The target is the regulatory protein TetR from Alphaproteobacteria.

Target sequence: MTLSTTTLESRRRGLVTAAHALIRESGGAGFSMIQLAKRAGVSPATPYNLVGTKADLLRLVVRDEFAAFETRLATRSPGSPLAQLEAAIDLVVKHYCAEPAFYRGLYAAMQGEHAAELRGMMLAEGQQLWCAIVRAAVDAGEIERVVDDEAFTEVLLRAMASTTEAWLAVNWNRKRFAQEMHLATRLLLLGVVTKTARSRISAEFASSRRTSARKPARTGRTAKS

Starting nanobody, numbered sequentially along the chain: QVQLVESGGGLVQAGGSLTLSCVASGRRNGILTMGWFRQAPGKEREFVAAIGAFSGKTNYADSVKGRFTISRDDAKNTVYLQMNSLKPEETAVYYCAASYSVKLGTKAKDYNYWGQGTQVTVSS

In silico complex, binder last:
Amino acid sequence: MTLSTTTLESRRRGLVTAAHALIRESGGAGFSMIQLAKRAGVSPATPYNLVGTKADLLRLVVRDEFAAFETRLATRSPGSPLAQLEAAIDLVVKHYCAEPAFYRGLYAAMQGEHAAELRGMMLAEGQQLWCAIVRAAVDAGEIERVVDDEAFTEVLLRAMASTTEAWLAVNWNRKRFAQEMHLATRLLLLGVVTKTARSRISAEFASSRRTSARKPARTGRTAKS
Amino acid sequence: QVQLVESGGGLVQAGGSLTLSCVASGRRNGILTMGWFRQAPGKEREFVAAIGAFSGKTNYADSVKGRFTISRDDAKNTVYLQMNSLKPEETAVYYCAASYSVKLGTKAKDYNYWGQGTQVTVSS
């Protein structure tokens, strides 16, 4: 007997939705497949039958997050590929700040039992998405191919992940998280943008620094012998 | 870098059906939209359908809505175009295309990579 494709897809989506909620509520991926089944309103055997292992489930959660991000990014109308990159970075902040408990749980799971697998999934999906934006900017003459596009993309992804970890540890508000995310990524961009794009990025960077500048304090020193 | 190879073209009678396949190979990092275009003799290449890499959202030309379905199989790196109720005026070379953009663009200039095409002939 074969259930309809629509019914099987709906049940899988229910399991992914339940997993998303459990990650948010538990602060990680420590929930059991029995808890998943109860949350989704299905029998204890159903998650294994429709999805497989917990690692398989977490893969679907990651794919679903990238699908949601892609959909939201598609509603933006940037004027250039480099502007698309900046809009995508803004969207990361907005996307994460809309569900901080979920992303805290997801990032905690990347330190636990399934760490290597989740990190690999995030990197692979991130490379597909972000390398496209980088390559578009290269093709448009906004970024120079100083290094391989995938290598630059990996450094960018690590900078964004490290900034996200700091946000979760320090509990910055959205404005501060956005400032730190753009600071890290703009420093990387200054190393690869063309002269034309460099002027725009440098002006934005200098303007941001002026609002953060501190007054230097110091008087001369005296020596005693 | 990226190679796109179409297959499944051929001869079919009006009212008939055909399924085209497009296999993407090479380094596919950065493909966010896959699409199908077609070009009849003496005409410009026209948009048929597009699908998003992550979301699976679709966009169709008005002339094919309800008759054509674009789908994907991520495990096989393959995009399909199911064409039903084919009309003689749909005789064309069908091209697979790929884009760096999350937009499901309808213009040939929106796409960065192209296959060599597969001939579809619809007889009366």

Every effect on binding described here is a prediction, drawn from structures that are computed rather than measured.

The first step makes two mutations in the nanobody's CDR1, G30F and L32E. G30 shares a backbone hydrogen bond with target Q128, and L32 rests against target Q128, L129 and A132. The pair is predicted to be severely damaging, so the starting design remains the template. No reliable binding geometry emerges. Phenylalanine may crowd the close backbone approach, and glutamate may bury a charge against nonpolar residues, but the two effects cannot be separated.

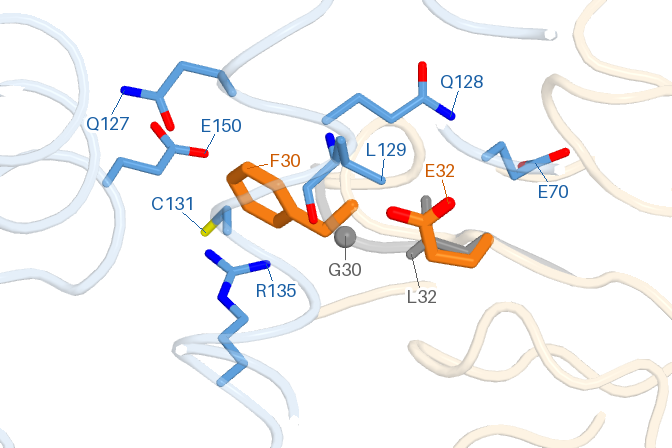
G30F and L32E overlaid on the template's pose near target Q128 and L129, with old side chains gray, new ones orange and target residues blue. Each close-up shows one of several predicted models, with close polar atoms joined by dashes; some don't hold up in repeat predictions, and the text doesn't count them.

The next step tries A53L in CDR2, where the alanine's backbone hydrogen-bonds to target R63 and E70. The result is a predicted loss, and alanine stays. L53 keeps the bond to R63, but both it and binder F54 lose their backbone bonds to E70, while binder K103 stops packing against target A74. Leucine probably nudges the loop out of alignment with E70.

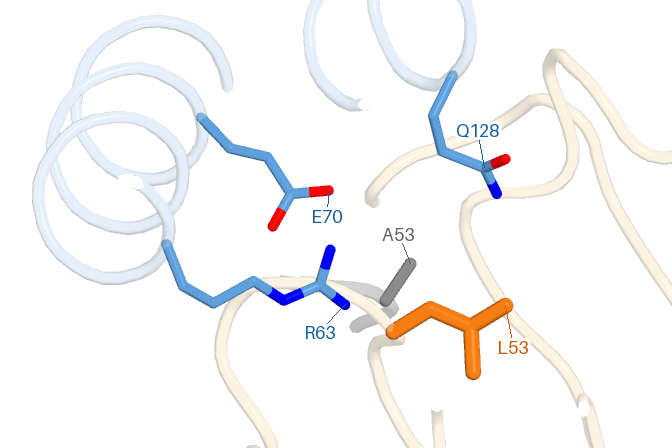
A53L beside target R63, E70 and Q128.

F54L changes a CDR2 residue whose ring lies among target R63, F66, A67, E70, E125, Q128 and L129, and whose backbone bonds to E70. This mutation is predicted to be damaging and is dropped. Leucine reaches only E70, Q128 and L129 and lacks the backbone bond. Elsewhere, binder R27 gains a backbone bond to target R135, and binder K103 loses its bond to target R76. The smaller side chain seems unable to span the two helical segments as the ring does.

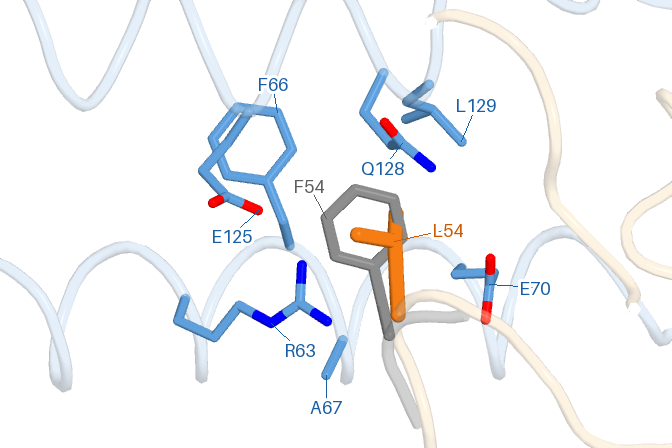
F54L among target R63, F66, E70, E125 and L129.

G52D, F54M and Y100R come together. G52 only grazes target E70, and F54 makes the broad contact just described. Y100, in CDR3, lies against target A132, R135 and A136 and hydrogen-bonds to D139. A large predicted loss leaves the template unchanged. The complex cannot be modeled with confidence, so the cause is uncertain, although repulsion between the new aspartate and E70 and the removal of both aromatic rings are plausible contributors.

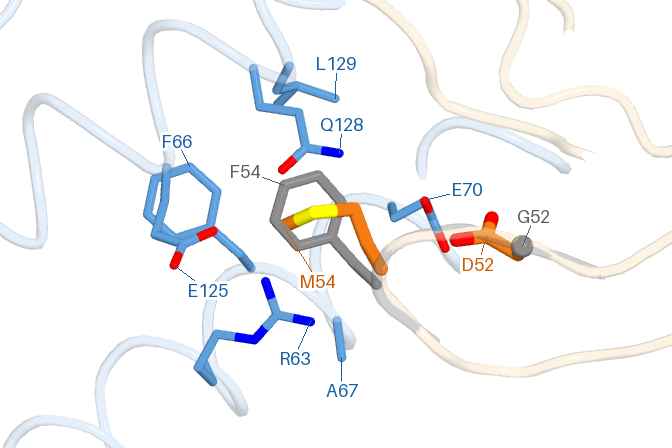
F54M and G52D overlaid on the template's pose near target F66, E70 and L129.

Another step pairs R28T in CDR1 with V102P in CDR3. R28 has no consistent partner, while V102 touches target E70, L73 and A74. The combination is predicted to be advantageous, and both mutations enter the template. T28 brushes target Q128, and P102 sits against L73 and A74. Binder R27 gains a backbone bond to target R135, while binder K57 leaves target T71. Proline may stiffen CDR3 in a useful shape, but the contacts do not explain the gain or assign it to either mutation.

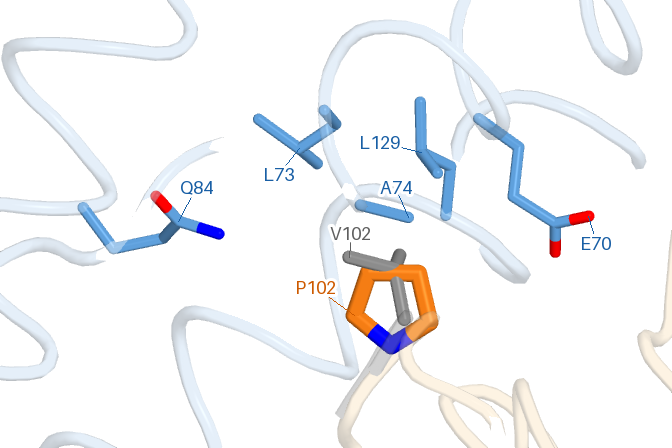
V102P beside target E70, L73 and A74.

N29L replaces a CDR1 asparagine that lies against target Q127, C131 and E150, bonding to E150 through its side chain and to R135 through its backbone. The predicted loss is large, and N29 is retained. The variant has no dependable placement on the target. Leucine is similar in size to asparagine but its side chain cannot hydrogen-bond, which suggests that the polar amide matters beside E150.

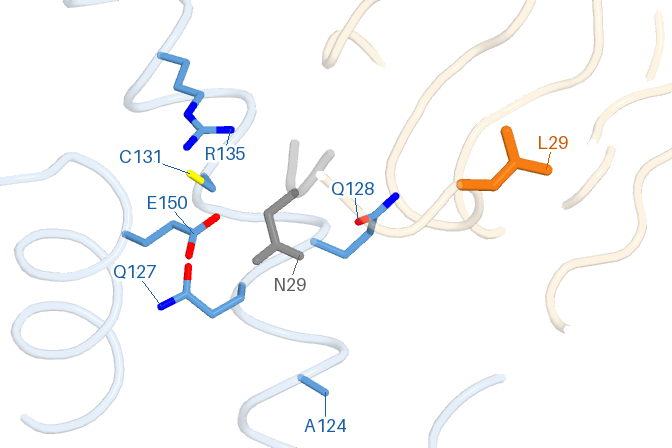
N29L overlaid on the template's pose near target Q127, C131, R135 and E150.

The following step combines I31S, G52D and Y100A. The I31 backbone bonds to target Q128, G52 lightly touches target E70, and Y100 covers target A132, R135 and A136. Together they are predicted to be severely damaging, and none is kept. No convincing complex is found. Alanine offers far less packing surface than tyrosine, and aspartate again brings a negative charge near E70, so either could contribute, as could the serine.

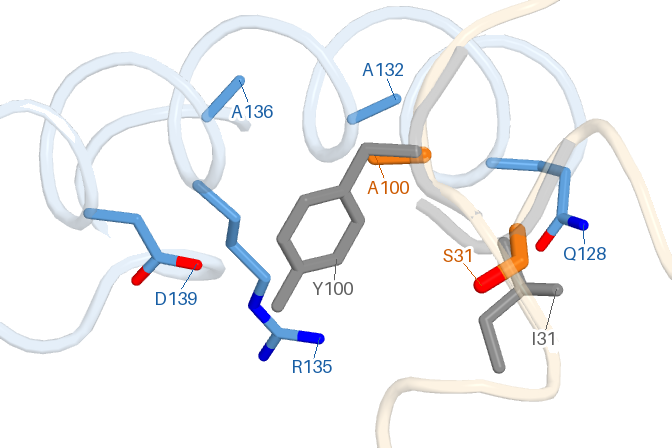
Y100A and I31S overlaid on the template's pose near target Q128, A132, R135 and A136.

A53W returns to the CDR2 alanine, whose backbone in the current template bonds to target R63. This step yields a predicted gain, and W53 joins the template. The tryptophan gives up that bond and lies against target Q128, while framework R72 of the binder comes near the similarly charged R63. The new packing apparently outweighs these costs. Size alone therefore cannot explain the result with leucine: a flat indole may find a fit that a branched side chain cannot, although the templates also differ.

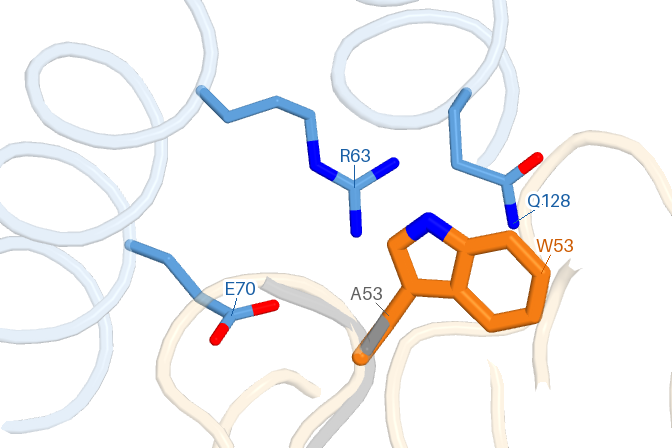
A53W beside target R63, E70 and Q128.

R27Y, F54A and P102I alter all three loops. R27 now forms a salt bridge with target D148 and a backbone bond to R135, whose positive charge is close to its own. F54 still spans the target helices, and P102 touches target L73 and A74. The outcome is a large predicted loss, so the template stands. No trustworthy geometry is available to inspect. Given the result of F54L, removing the ring is a likely cause, perhaps compounded by giving up the salt bridge.

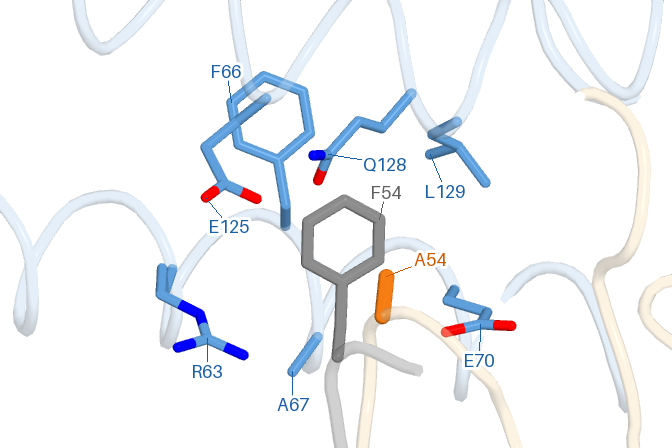
F54A among target R63, F66, E70, Q128 and L129.

Next come L32M, G52A and A108P. L32 contacts target Q128, L129 and A132, G52 grazes target E70, and A108 in CDR3 makes no lasting contact. The set is predicted to be advantageous, and all three are carried forward. M32 keeps leucine's partners and also reaches E70, to which binder W53 gains a backbone bond. A52 still only grazes E70, and P108 finds no stable partner. Flexible, uncharged methionine may suit this site better than the glutamate tried earlier, but its contribution is not isolated.

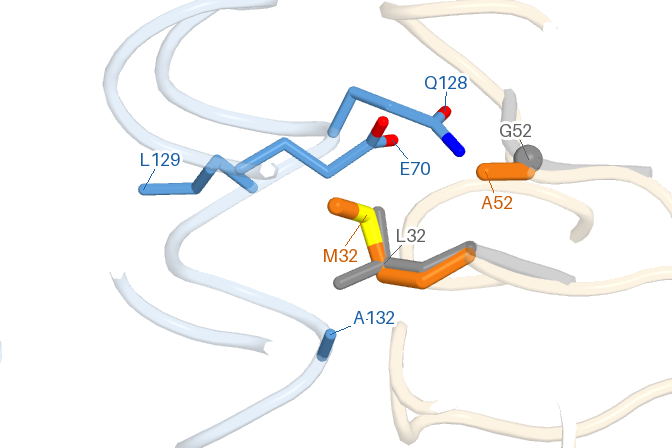
L32M and G52A near target E70, Q128, L129 and A132.

N29P is then paired with Y100R. N29 touches target C131 and E150 and bonds to E150 and R135, while Y100 rests on target A132, R135 and A136. A predicted loss follows, and neither is adopted. P29 keeps the packing and the backbone bond and adds target Q127, but loses the hydrogen bond to E150. R100 keeps tyrosine's partners and adds a salt bridge to target D139. However, binder M32 withdraws from target Q128 and A132, and binder K103 loses its bond to target A74. The new salt bridge seems insufficient to offset these scattered losses.

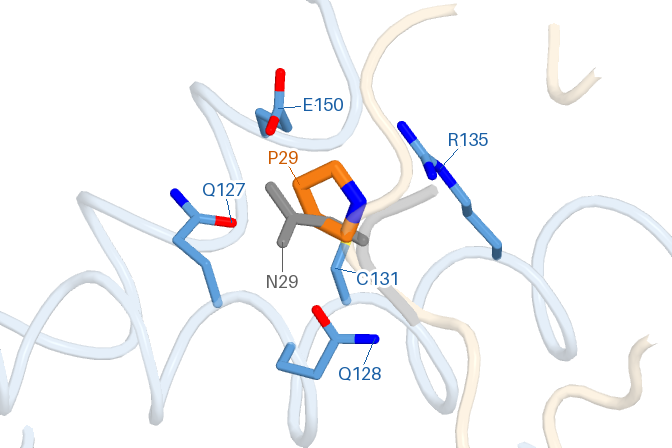
N29P beside target Q127, C131, R135 and E150.

R27F and S55V replace two polar residues. R27 pairs with target D148 and bonds to R135, and S55 bonds to target E70 through both backbone and hydroxyl. The step is predicted to be severely damaging and is set aside. F27 keeps only the backbone bond to R135, and V55 just brushes target A67. Binder residues 53, 54 and 55 all lose their bonds to E70, although W53 gains one to target E125. Disruption of this network probably adds to the cost of the missing salt bridge.

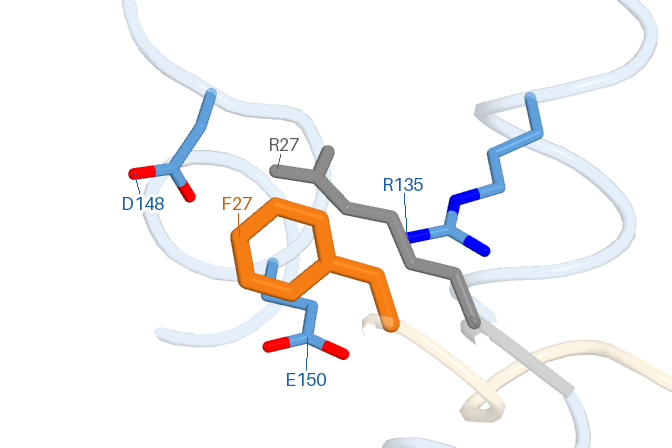
R27F beside target R135, D148 and E150.

A further step introduces R27Y, I31K and P102L. In the template, R27 engages target D148 and R135, the I31 backbone bonds to target Q128, and P102 meets target E70 and A74. The predicted loss is large, and the template is kept. The nanobody shifts: Y27 lies against target D139, K31 approaches the positive R135, and L102 adds target L73 and a backbone bond to Q84. Binder Y100 reaches target P81, while N29 loses its hydrogen bonds and its contact with target C131. The new CDR3 contacts appear to come at the expense of CDR1 anchoring.

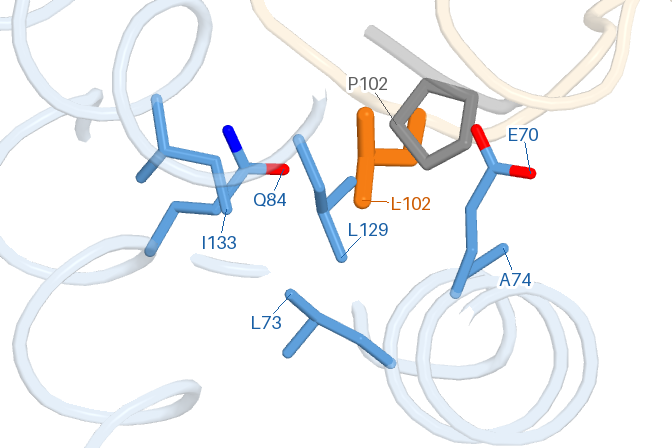
P102L near target E70, L73, A74 and Q84.

G30L, I31V and F54Y are tried together. G30 and I31 both hold target Q128 through their backbones, and F54 occupies its site between the helices. These mutations bring a large predicted loss and are discarded. Y54 preserves phenylalanine's contacts and adds hydrogen bonds to target E125. L30 touches target C131 and R135, and V31 skims Q128 and A132, but neither bonds to Q128. Binder R27 and N29 also lose their backbone bonds to R135, and M32 leaves target E70, though Y100 gains contact with target D139. Bulk at position 30 probably displaces CDR1, consistent with the step containing G30F, while the effect of F54Y alone remains unknown.

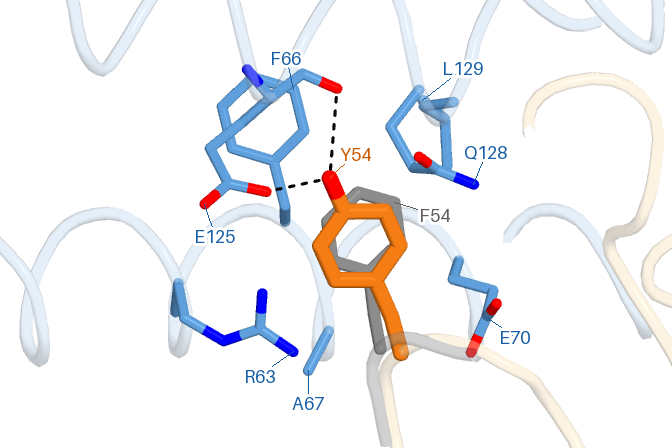
F54Y among target F66, E70, E125, Q128 and L129.

The best design carries R28T, L32M, G52A, A53W, V102P and A108P. It shows a large predicted gain over the start, with a confidently modeled interface.

Final sequence: QVQLVESGGGLVQAGGSLTLSCVASGRTNGIMTMGWFRQAPGKEREFVAAIAWFSGKTNYADSVKGRFTISRDDAKNTVYLQMNSLKPEETAVYYCAASYSPKLGTKPKDYNYWGQGTQVTVSS

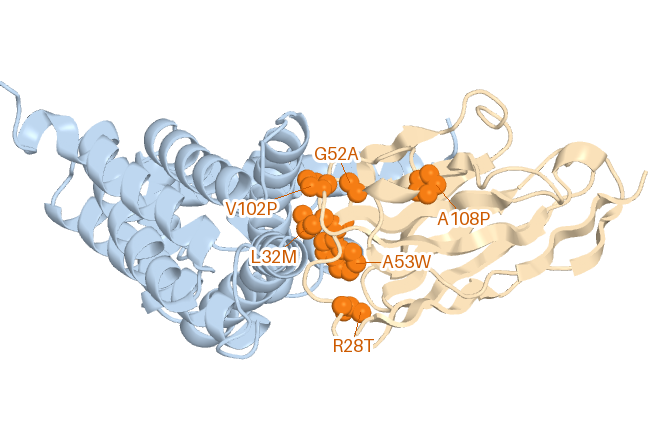
The whole final complex, with the target pale blue, the nanobody pale orange and side chains that differ from the start as orange spheres.

For this target, the predictions favor a binder with an aromatic ring at position 54, spanning the helices that bear target F66 and L129, and tryptophan at 53 against target Q128. The backbone of binder residues 53 to 55 and the S55 hydroxyl surround target E70 with hydrogen bonds. In CDR1, they favor arginine at 27 for target D148, asparagine at 29 for target E150, and glycine at 30, which appears to let the backbone at 30 and 31 reach Q128. Binder M32, Y100 and P102 supply further packing, K103 bonds to the target backbone at A74 and R76, and framework D74 pairs with target R63.

The predictions disfavor leucine at binder positions 29, 53 and 54. Less certainly, because these mutations come in combinations, they also disfavor bulk at 30, acidic residues at 32 or 52, and replacing R27, S55 or Y100. The favored designs leave the hydrogen bonds to target E70, Q128 and R135 in place, and new contacts made at their expense are not predicted to compensate.